Mutating a helical minibinder against the GTP-binding protein EngB

The target was the probable GTP-binding protein EngB from Cardinium, possibly just one domain of it: MKIHSVRLVSSSARYQACPREARPEVAFIGRSNVGKSSLINALLQRKQLARVSKMPGKTKLIHHFLVNNQIYFVDLPGYGWAQVGRATKIQWEKMLQSYLLYRPNMVTVFLLMDAKIGLQSIDLGCIGWLGVHRIPFVIVLTKADKKNKRVVQKHYMALTATLQEDWATIPPIFMVSAHDRVGLENLLDYIQMVTQSQKGD

The starting design was a 75-residue minibinder: MEEEFKKLEERFKKLYKKLKEKGASEQLLNLLFALFFHVKFFYERVKKGEISEEKYKRSRKILENELDYLEKKLK

The binder's second helix, with its third alongside, lay across a largely nonpolar site. This included the target's loop and strand from Trp167 to Phe174, a helix bearing Tyr190, Met193 and Val194, and loops containing Val107 and Arg134 to Pro136. Below, residues numbered above 100 are the target's, and the rest are the binder's.

All structures and outcomes here were computed, and none was tested experimentally. Each mutant was built from and compared with the reference, the best design up to that point.

The first mutation was Asn30Ser, in the second helix, where asparagine hydrogen-bonded to the backbone of Ile173. It was predicted to be deleterious, and the starting design remained the reference. The mutant had no reliable pose, but serine may have been too short to reach the strand.

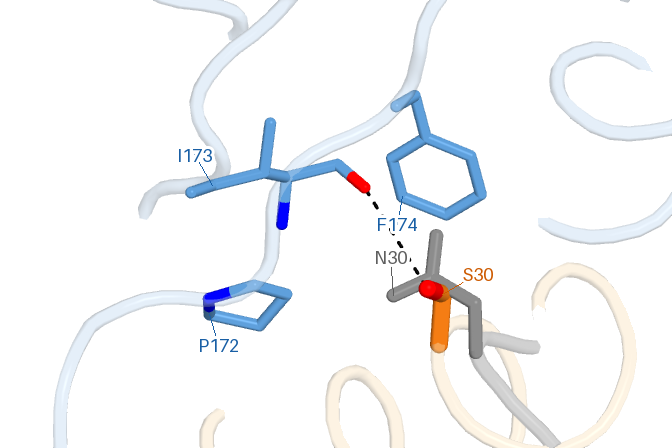
Asn30Ser beside Pro172, Ile173 and Phe174, with the old side chain in gray, the new one in orange and target residues in blue. These views use one predicted model apiece and draw its polar contacts as dashes; the discussion ignores those that don't recur across predictions.

Tyr56Phe removed a hydroxyl from a third-helix residue with no lasting target contact. Computed binding went up, making this the reference. Phe56 also stayed clear of the target, but Phe37 gained contact with Trp167 and Ile170, and His38 hydrogen-bonded to the Val107 backbone. The effect was presumably indirect.

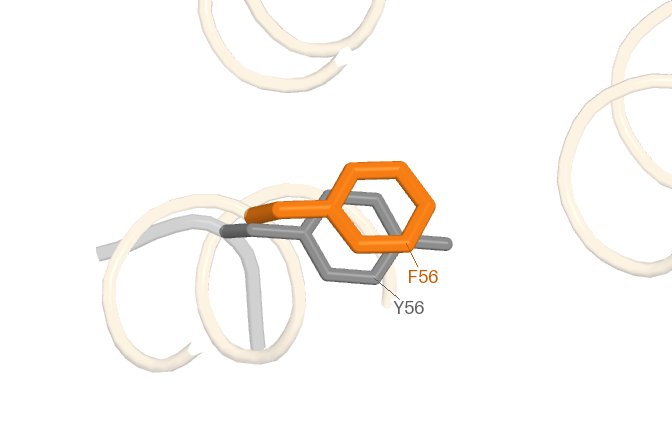
Tyr56Phe, with no target residue close enough to draw.

Asn30Leu and His38Phe replaced the polar residues bonded to the backbones of Ile173 and Val107; the histidine also lay against Val107 and Val194. The pair was predicted to be beneficial and was carried forward. Leu30 settled against Ile173 and Phe174, while Phe38 touched Val107, Pro136 and Val194. Covering nonpolar surface probably outweighed the lost hydrogen bonds, though neither mutation was tested alone.

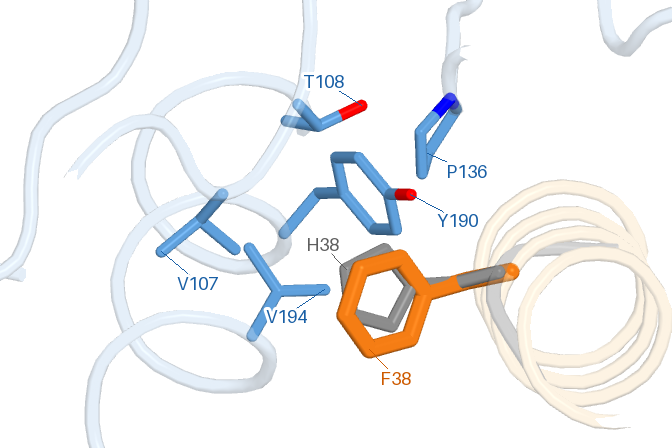
His38Phe among Val107, Pro136, Tyr190 and Val194.

Next came Phe37Val, Phe38Trp and Arg58Gln. Phe37 had covered Trp167, Thr169, Pro171 and Pro172, Phe38 had sat among Val107, Pro136 and Val194, and Arg58 had grazed Ser197, Gln198 and Asp201. The mutant was predicted to bind far worse and could not be placed with confidence. Shrinking one central side chain while enlarging its neighbor may have spoiled the fit.

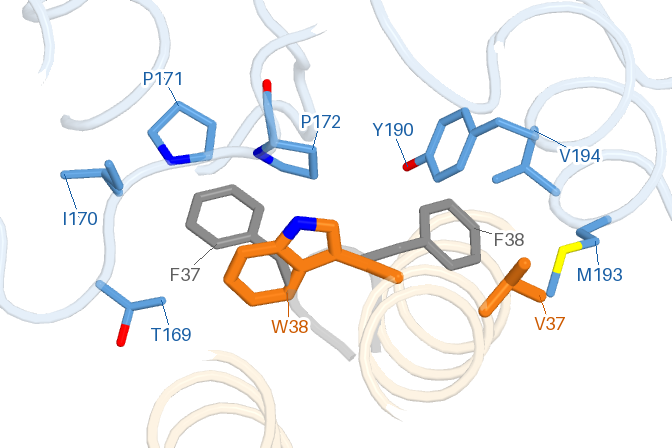
Phe38Trp and Phe37Val near Thr169, Pro171, Pro172, Tyr190 and Val194.

Leu30Phe and Lys48Glu changed the leucine on Ile173 and Phe174 and a lysine lying against the like-charged Arg134. Computed binding fell sharply. Phe30 added contact with Pro172, but Ala34 lost Phe174 and Phe37 lost Trp167, as if the ring had nudged the helix out of place. Glu48 only brushed Arg134, forming no salt bridge.

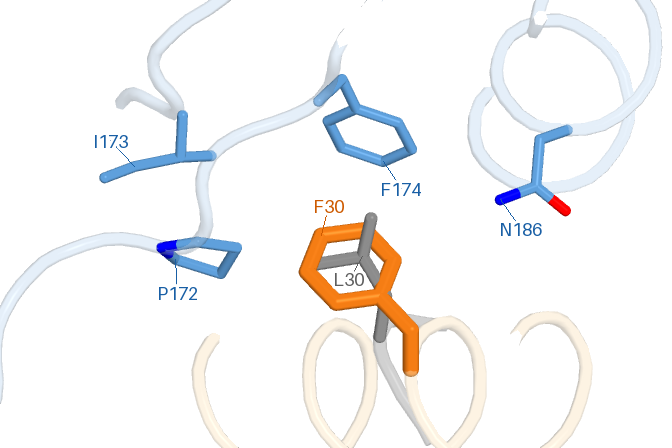
Leu30Phe beside Pro172, Ile173, Phe174 and Asn186.

Lys61Arg altered a third-helix residue without a steady partner on the target. It was predicted to be neutral, so the reference stood. The arginine kept the positive charge and found no partner either, although Ile62 now reached Met193.

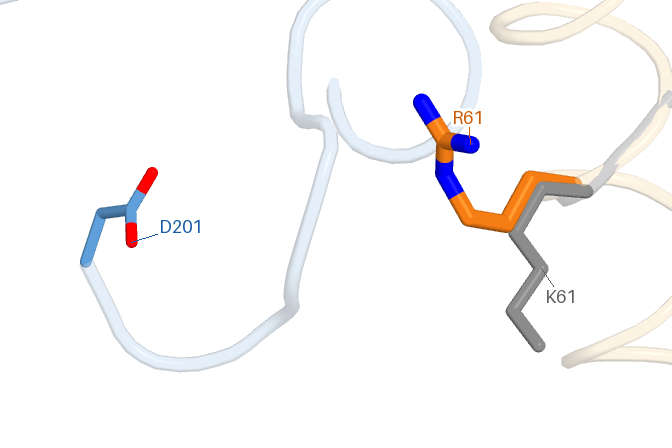
Lys61Arg near Asp201.

Gln27Lys and Ile62Arg put positive charges in place of residues resting on Asn186 and Ser197. This mutant was predicted to bind worse. Lys27 formed salt bridges with Glu185 and Asp189, and Arg62 hydrogen-bonded to the Gln196 backbone, but Leu30 lost Ile173 and Leu31 lost Asp189. Polar bonds at the rim compete with water and may not have repaid the disturbed packing.

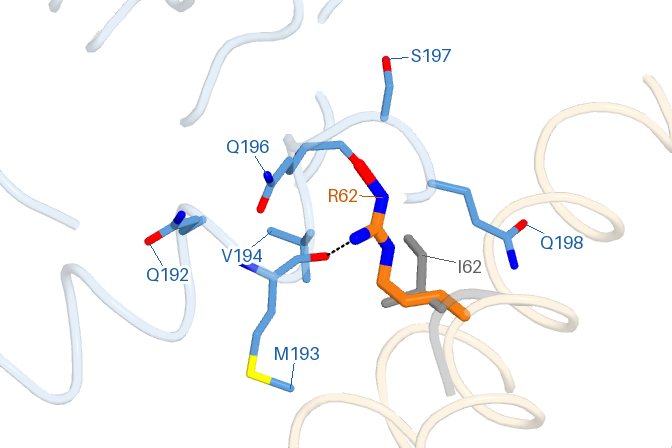
Ile62Arg near Met193, Val194, Gln196 and Ser197.

Phe37Val was then made alone, removing the ring that spanned Trp167, Thr169, Pro171 and Pro172. Computed binding went down. Of those partners valine kept only Pro172, and Phe41 also lost Trp167, although Lys40 gained a hydrogen bond to Thr169. This loop appeared to need a large side chain to cover it.

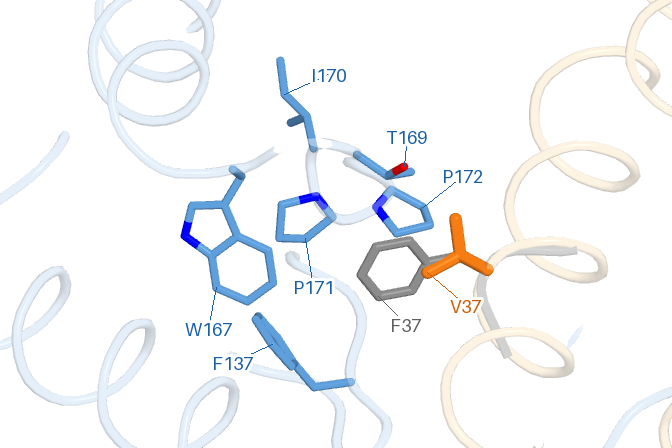
Phe37Val facing Phe137, Trp167 and the loop from Thr169 to Pro172.

Phe33Gln and Glu50Tyr replaced a ring on Thr169 and Pro172 and a loop glutamate paired with Arg134. Together they were predicted to be deleterious. Gln33 merely skimmed Ile170 and Pro172, and Tyr50 made no stable contact. Losing either the aromatic packing or the salt bridge could have been responsible.

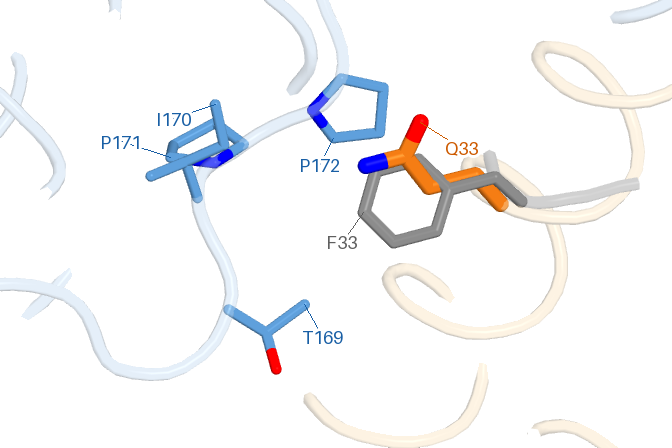
Phe33Gln beside Thr169, Ile170, Pro171 and Pro172.

Leu35Asp, Ile62Asn and Asn65Lys came together. Leu35 had touched Met193 and Ile62 had touched Ser197, while Asn65 had no regular partner. The mutant was predicted to bind much worse, with no dependable pose. Burying aspartate against a nonpolar helix is a plausible cause, since its charge would lose contact with water.

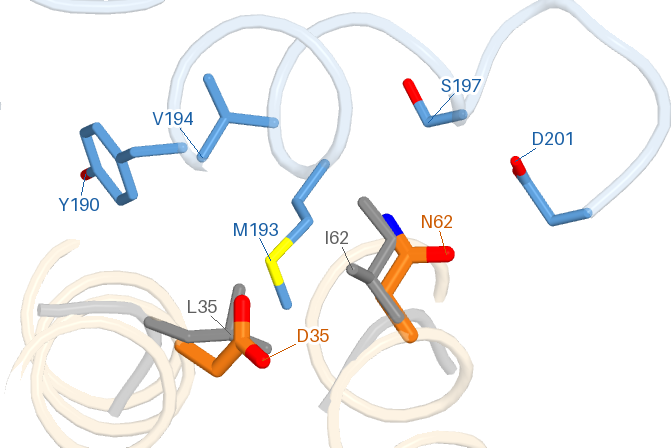
Leu35Asp and Ile62Asn, overlaid on the reference's pose, near Tyr190, Met193, Val194 and Ser197.

Leu30Phe returned with Leu35Ile and Glu44Trp. The old residues had met Ile173 and Phe174, Met193 and, faintly, Arg134, respectively. The set was predicted to be strongly deleterious. Phe30 reached Pro172, Ile35 added Tyr190 and Trp44 lay on Arg134, yet Ala34 again lost Phe174. That repetition suggested crowding by Phe30, without proving it.

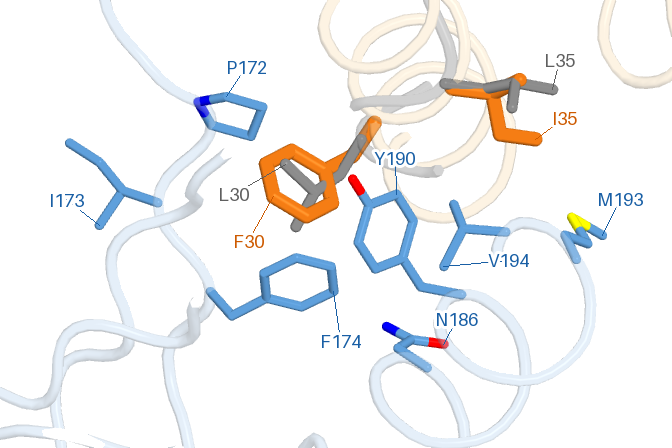
Leu30Phe and Leu35Ile near Pro172, Phe174, Tyr190 and Met193.

Gln27Tyr and Arg45Tyr introduced rings toward opposite ends of the second helix, where the old side chains leaned on Asn186 and Arg134. Computed binding dropped steeply. No trustworthy pose emerged to explain why, though these edge positions may suit flexible side chains better.

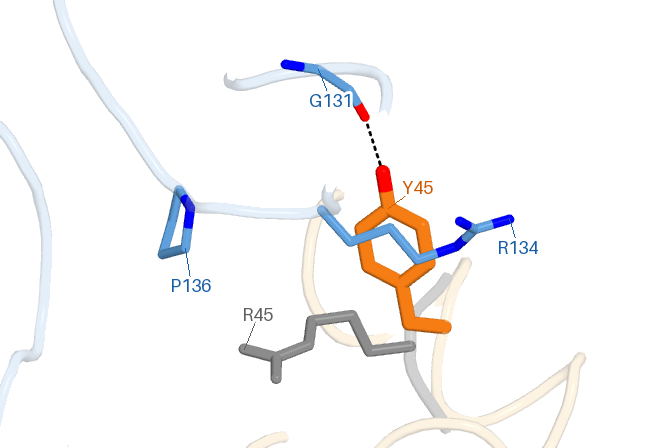
Arg45Tyr near Gly131, Arg134 and Pro136.

Lys48Arg, Lys57Arg and Lys61Arg exchanged lysines of which only Lys48 touched the target, at Arg134. This mutant was predicted to bind better and became the reference. Arg48 stayed against Arg134 and the others remained unpaired, while Leu35 gained Tyr190, Phe37 gained Ile170 and Ile62 gained Met193. Lys61Arg alone had been neutral, which pointed toward the other mutations or the combination. Arginines can stack despite their shared charge, but the contacts did not settle the cause.

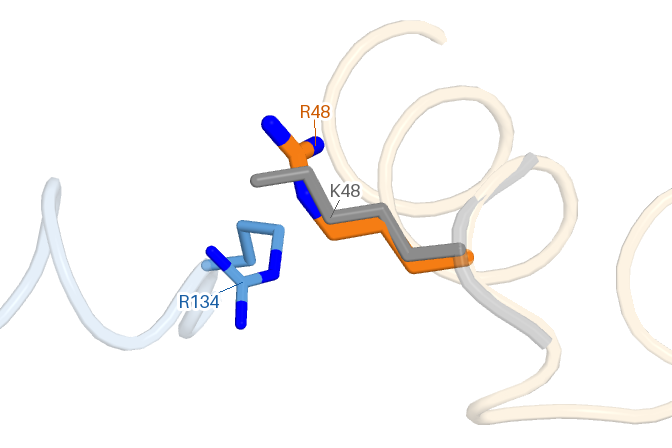
Lys48Arg beside Arg134.

Lys14Glu, Phe33Tyr and Lys55Arg followed. Lys14, in the first helix, had no steady target contact, Phe33 lay on Thr169 and Pro172, and Lys55 grazed Pro104. Computed binding rose, and all three were kept. Tyr33 preserved the ring's packing and added a hydrogen bond to the Ile170 backbone, the likeliest source of the gain. Glu14 stayed off the target, and Arg55 only brushed Val107.

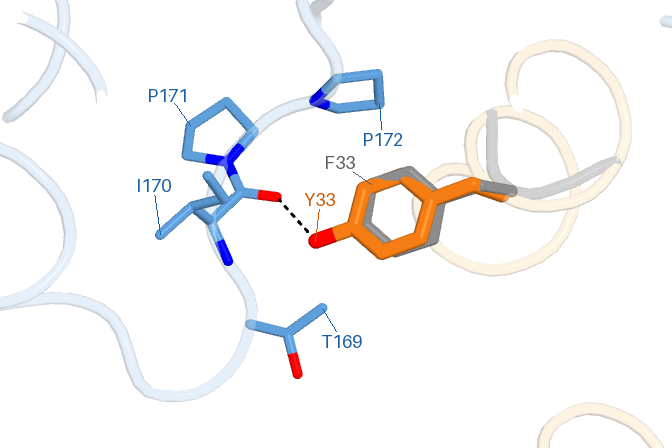
Phe33Tyr beside Thr169, Ile170, Pro171 and Pro172.

Leu30Asp, Lys40Leu and Ile51Val changed the leucine on Ile173 and Phe174, a lysine hydrogen-bonded to Thr169, and a loop residue with no consistent contact. The combination was predicted to be deleterious. Asp30 kept only Phe174, Leu40 touched Thr169 without the hydrogen bond, and Val51 found no partner. A short, charged side chain was probably a poor cover for the nonpolar strand.

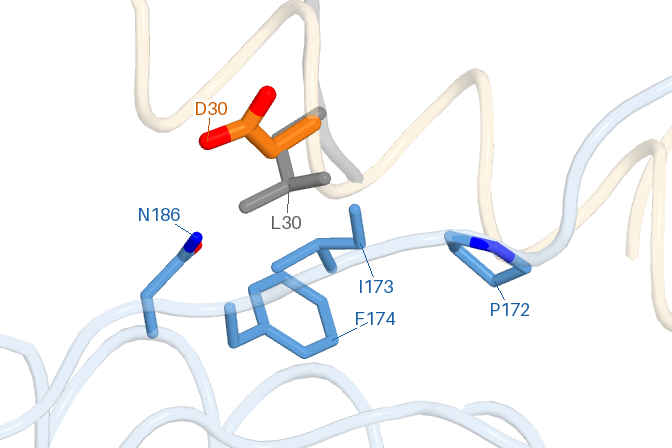
Leu30Asp near Pro172, Ile173, Phe174 and Asn186.

Gln27Glu was paired with Lys40Leu, altering a residue that met Asn186 through packing and a backbone hydrogen bond, and the lysine bonded to Thr169. Computed binding was essentially unchanged, and neither was adopted. Glu27 behaved like the glutamine, and Leu40 rested on Thr169. The lysine's hydrogen bond seemed dispensable, making Asp30 the stronger suspect in the previous mutant.

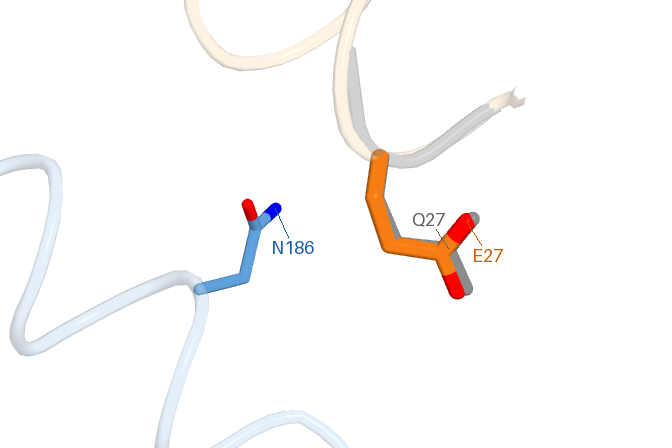
Gln27Glu beside Asn186.

Leu30Tyr, Phe42Leu and Arg61Glu replaced residues touching Ile173 and Phe174, Pro136 and Gln198, respectively. The mutant was predicted to bind far worse. Tyr30 held only Phe174, Leu42 scarcely reached Pro136, and Glu61 lost touch with the target. A ring at position 30 had again accompanied a large loss, though a negative charge toward the target's Asp201 may also have hurt.

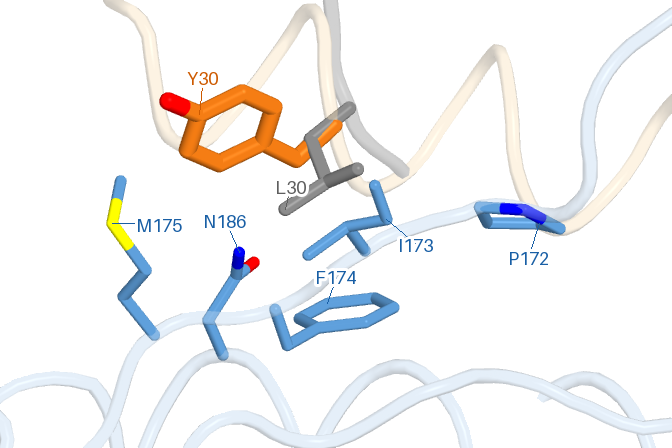
Leu30Tyr near Pro172, Ile173, Phe174, Met175 and Asn186.

Gln27Glu, Phe42Thr, Glu64Ile and Glu66Phe were made together. Gln27 had met Asn186, Phe42 had lain on Pro136, Glu64 had no steady contact, and Glu66 had grazed Met193. They were predicted to be beneficial, giving a new reference. Glu27 kept its contacts, Thr42 hardly touched Pro136, and Ile64 stayed off the target. Phe66 packed against Met193, as did Leu31, while Phe37 gained Phe137 and Glu50 lost its salt bridge to Arg134. Better nonpolar cover of Met193 was a plausible reason, though no mutant isolated it.

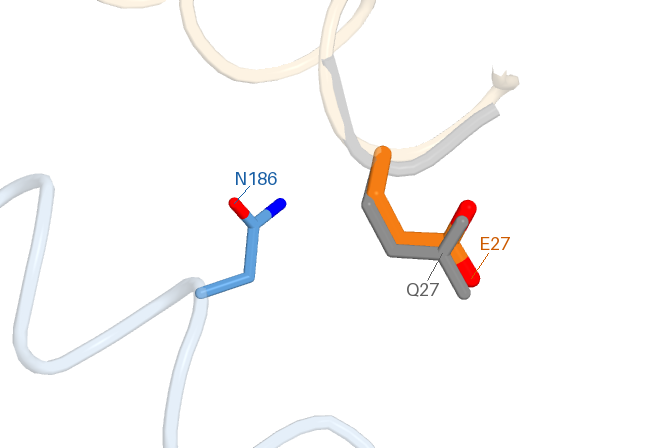
Gln27Glu next to Asn186.

That mutant was the best overall, with a confidently modelled interface and far better predicted binding than the start: MEEEFKKLEERFKELYKKLKEKGASEELLLLLYALFFFVKFTYERVKRGEISEERFRRSRRILINFLDYLEKKLK

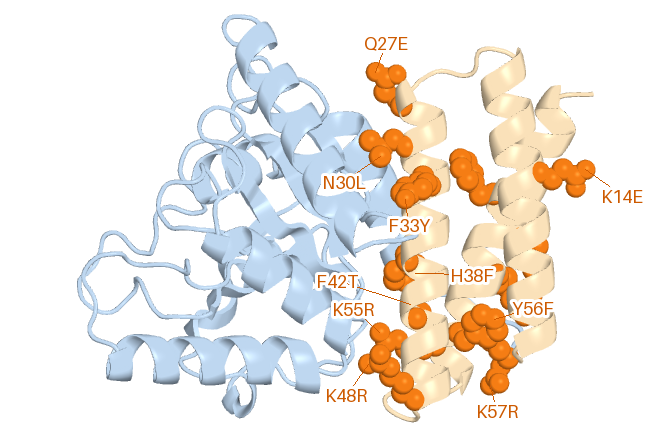
The final complex, with the target in pale blue, the binder in pale orange and side chains that differ from the start as orange spheres.

For this target, the predictions favored a continuous nonpolar face on the binder's second helix. At its center were large rings: Phe37 over Trp167 and the loop through Pro172, Phe38 among Val107, Pro136 and Val194, and Phe41 across Arg134 to Phe137. Position 33 did best with tyrosine, which both packed on the loop and hydrogen-bonded to its backbone. Position 30 favored a medium-sized aliphatic residue, leucine, against Ile173 and Phe174. Beside it, small Ala34 fitted against Pro172, Phe174 and Tyr190, while Leu31, Leu35, Ile62 and Phe66 surrounded Met193.

At the rim, the favored design used flexible, charged side chains: Glu44, Arg45 and Arg48 around Arg134, Glu27 at Asn186, Arg55 at the Met106 backbone and Arg61 paired with Asp201. Added salt bridges were no guarantee of better computed binding.

The predictions argued most directly against shrinking Phe37 and against serine at position 30. From combined mutations, and so less certainly, they also disfavored rings or aspartate at 30, glutamine at 33, tryptophan at 38, aspartate at 35, polar residues at 62 and tyrosines at 27 and 45.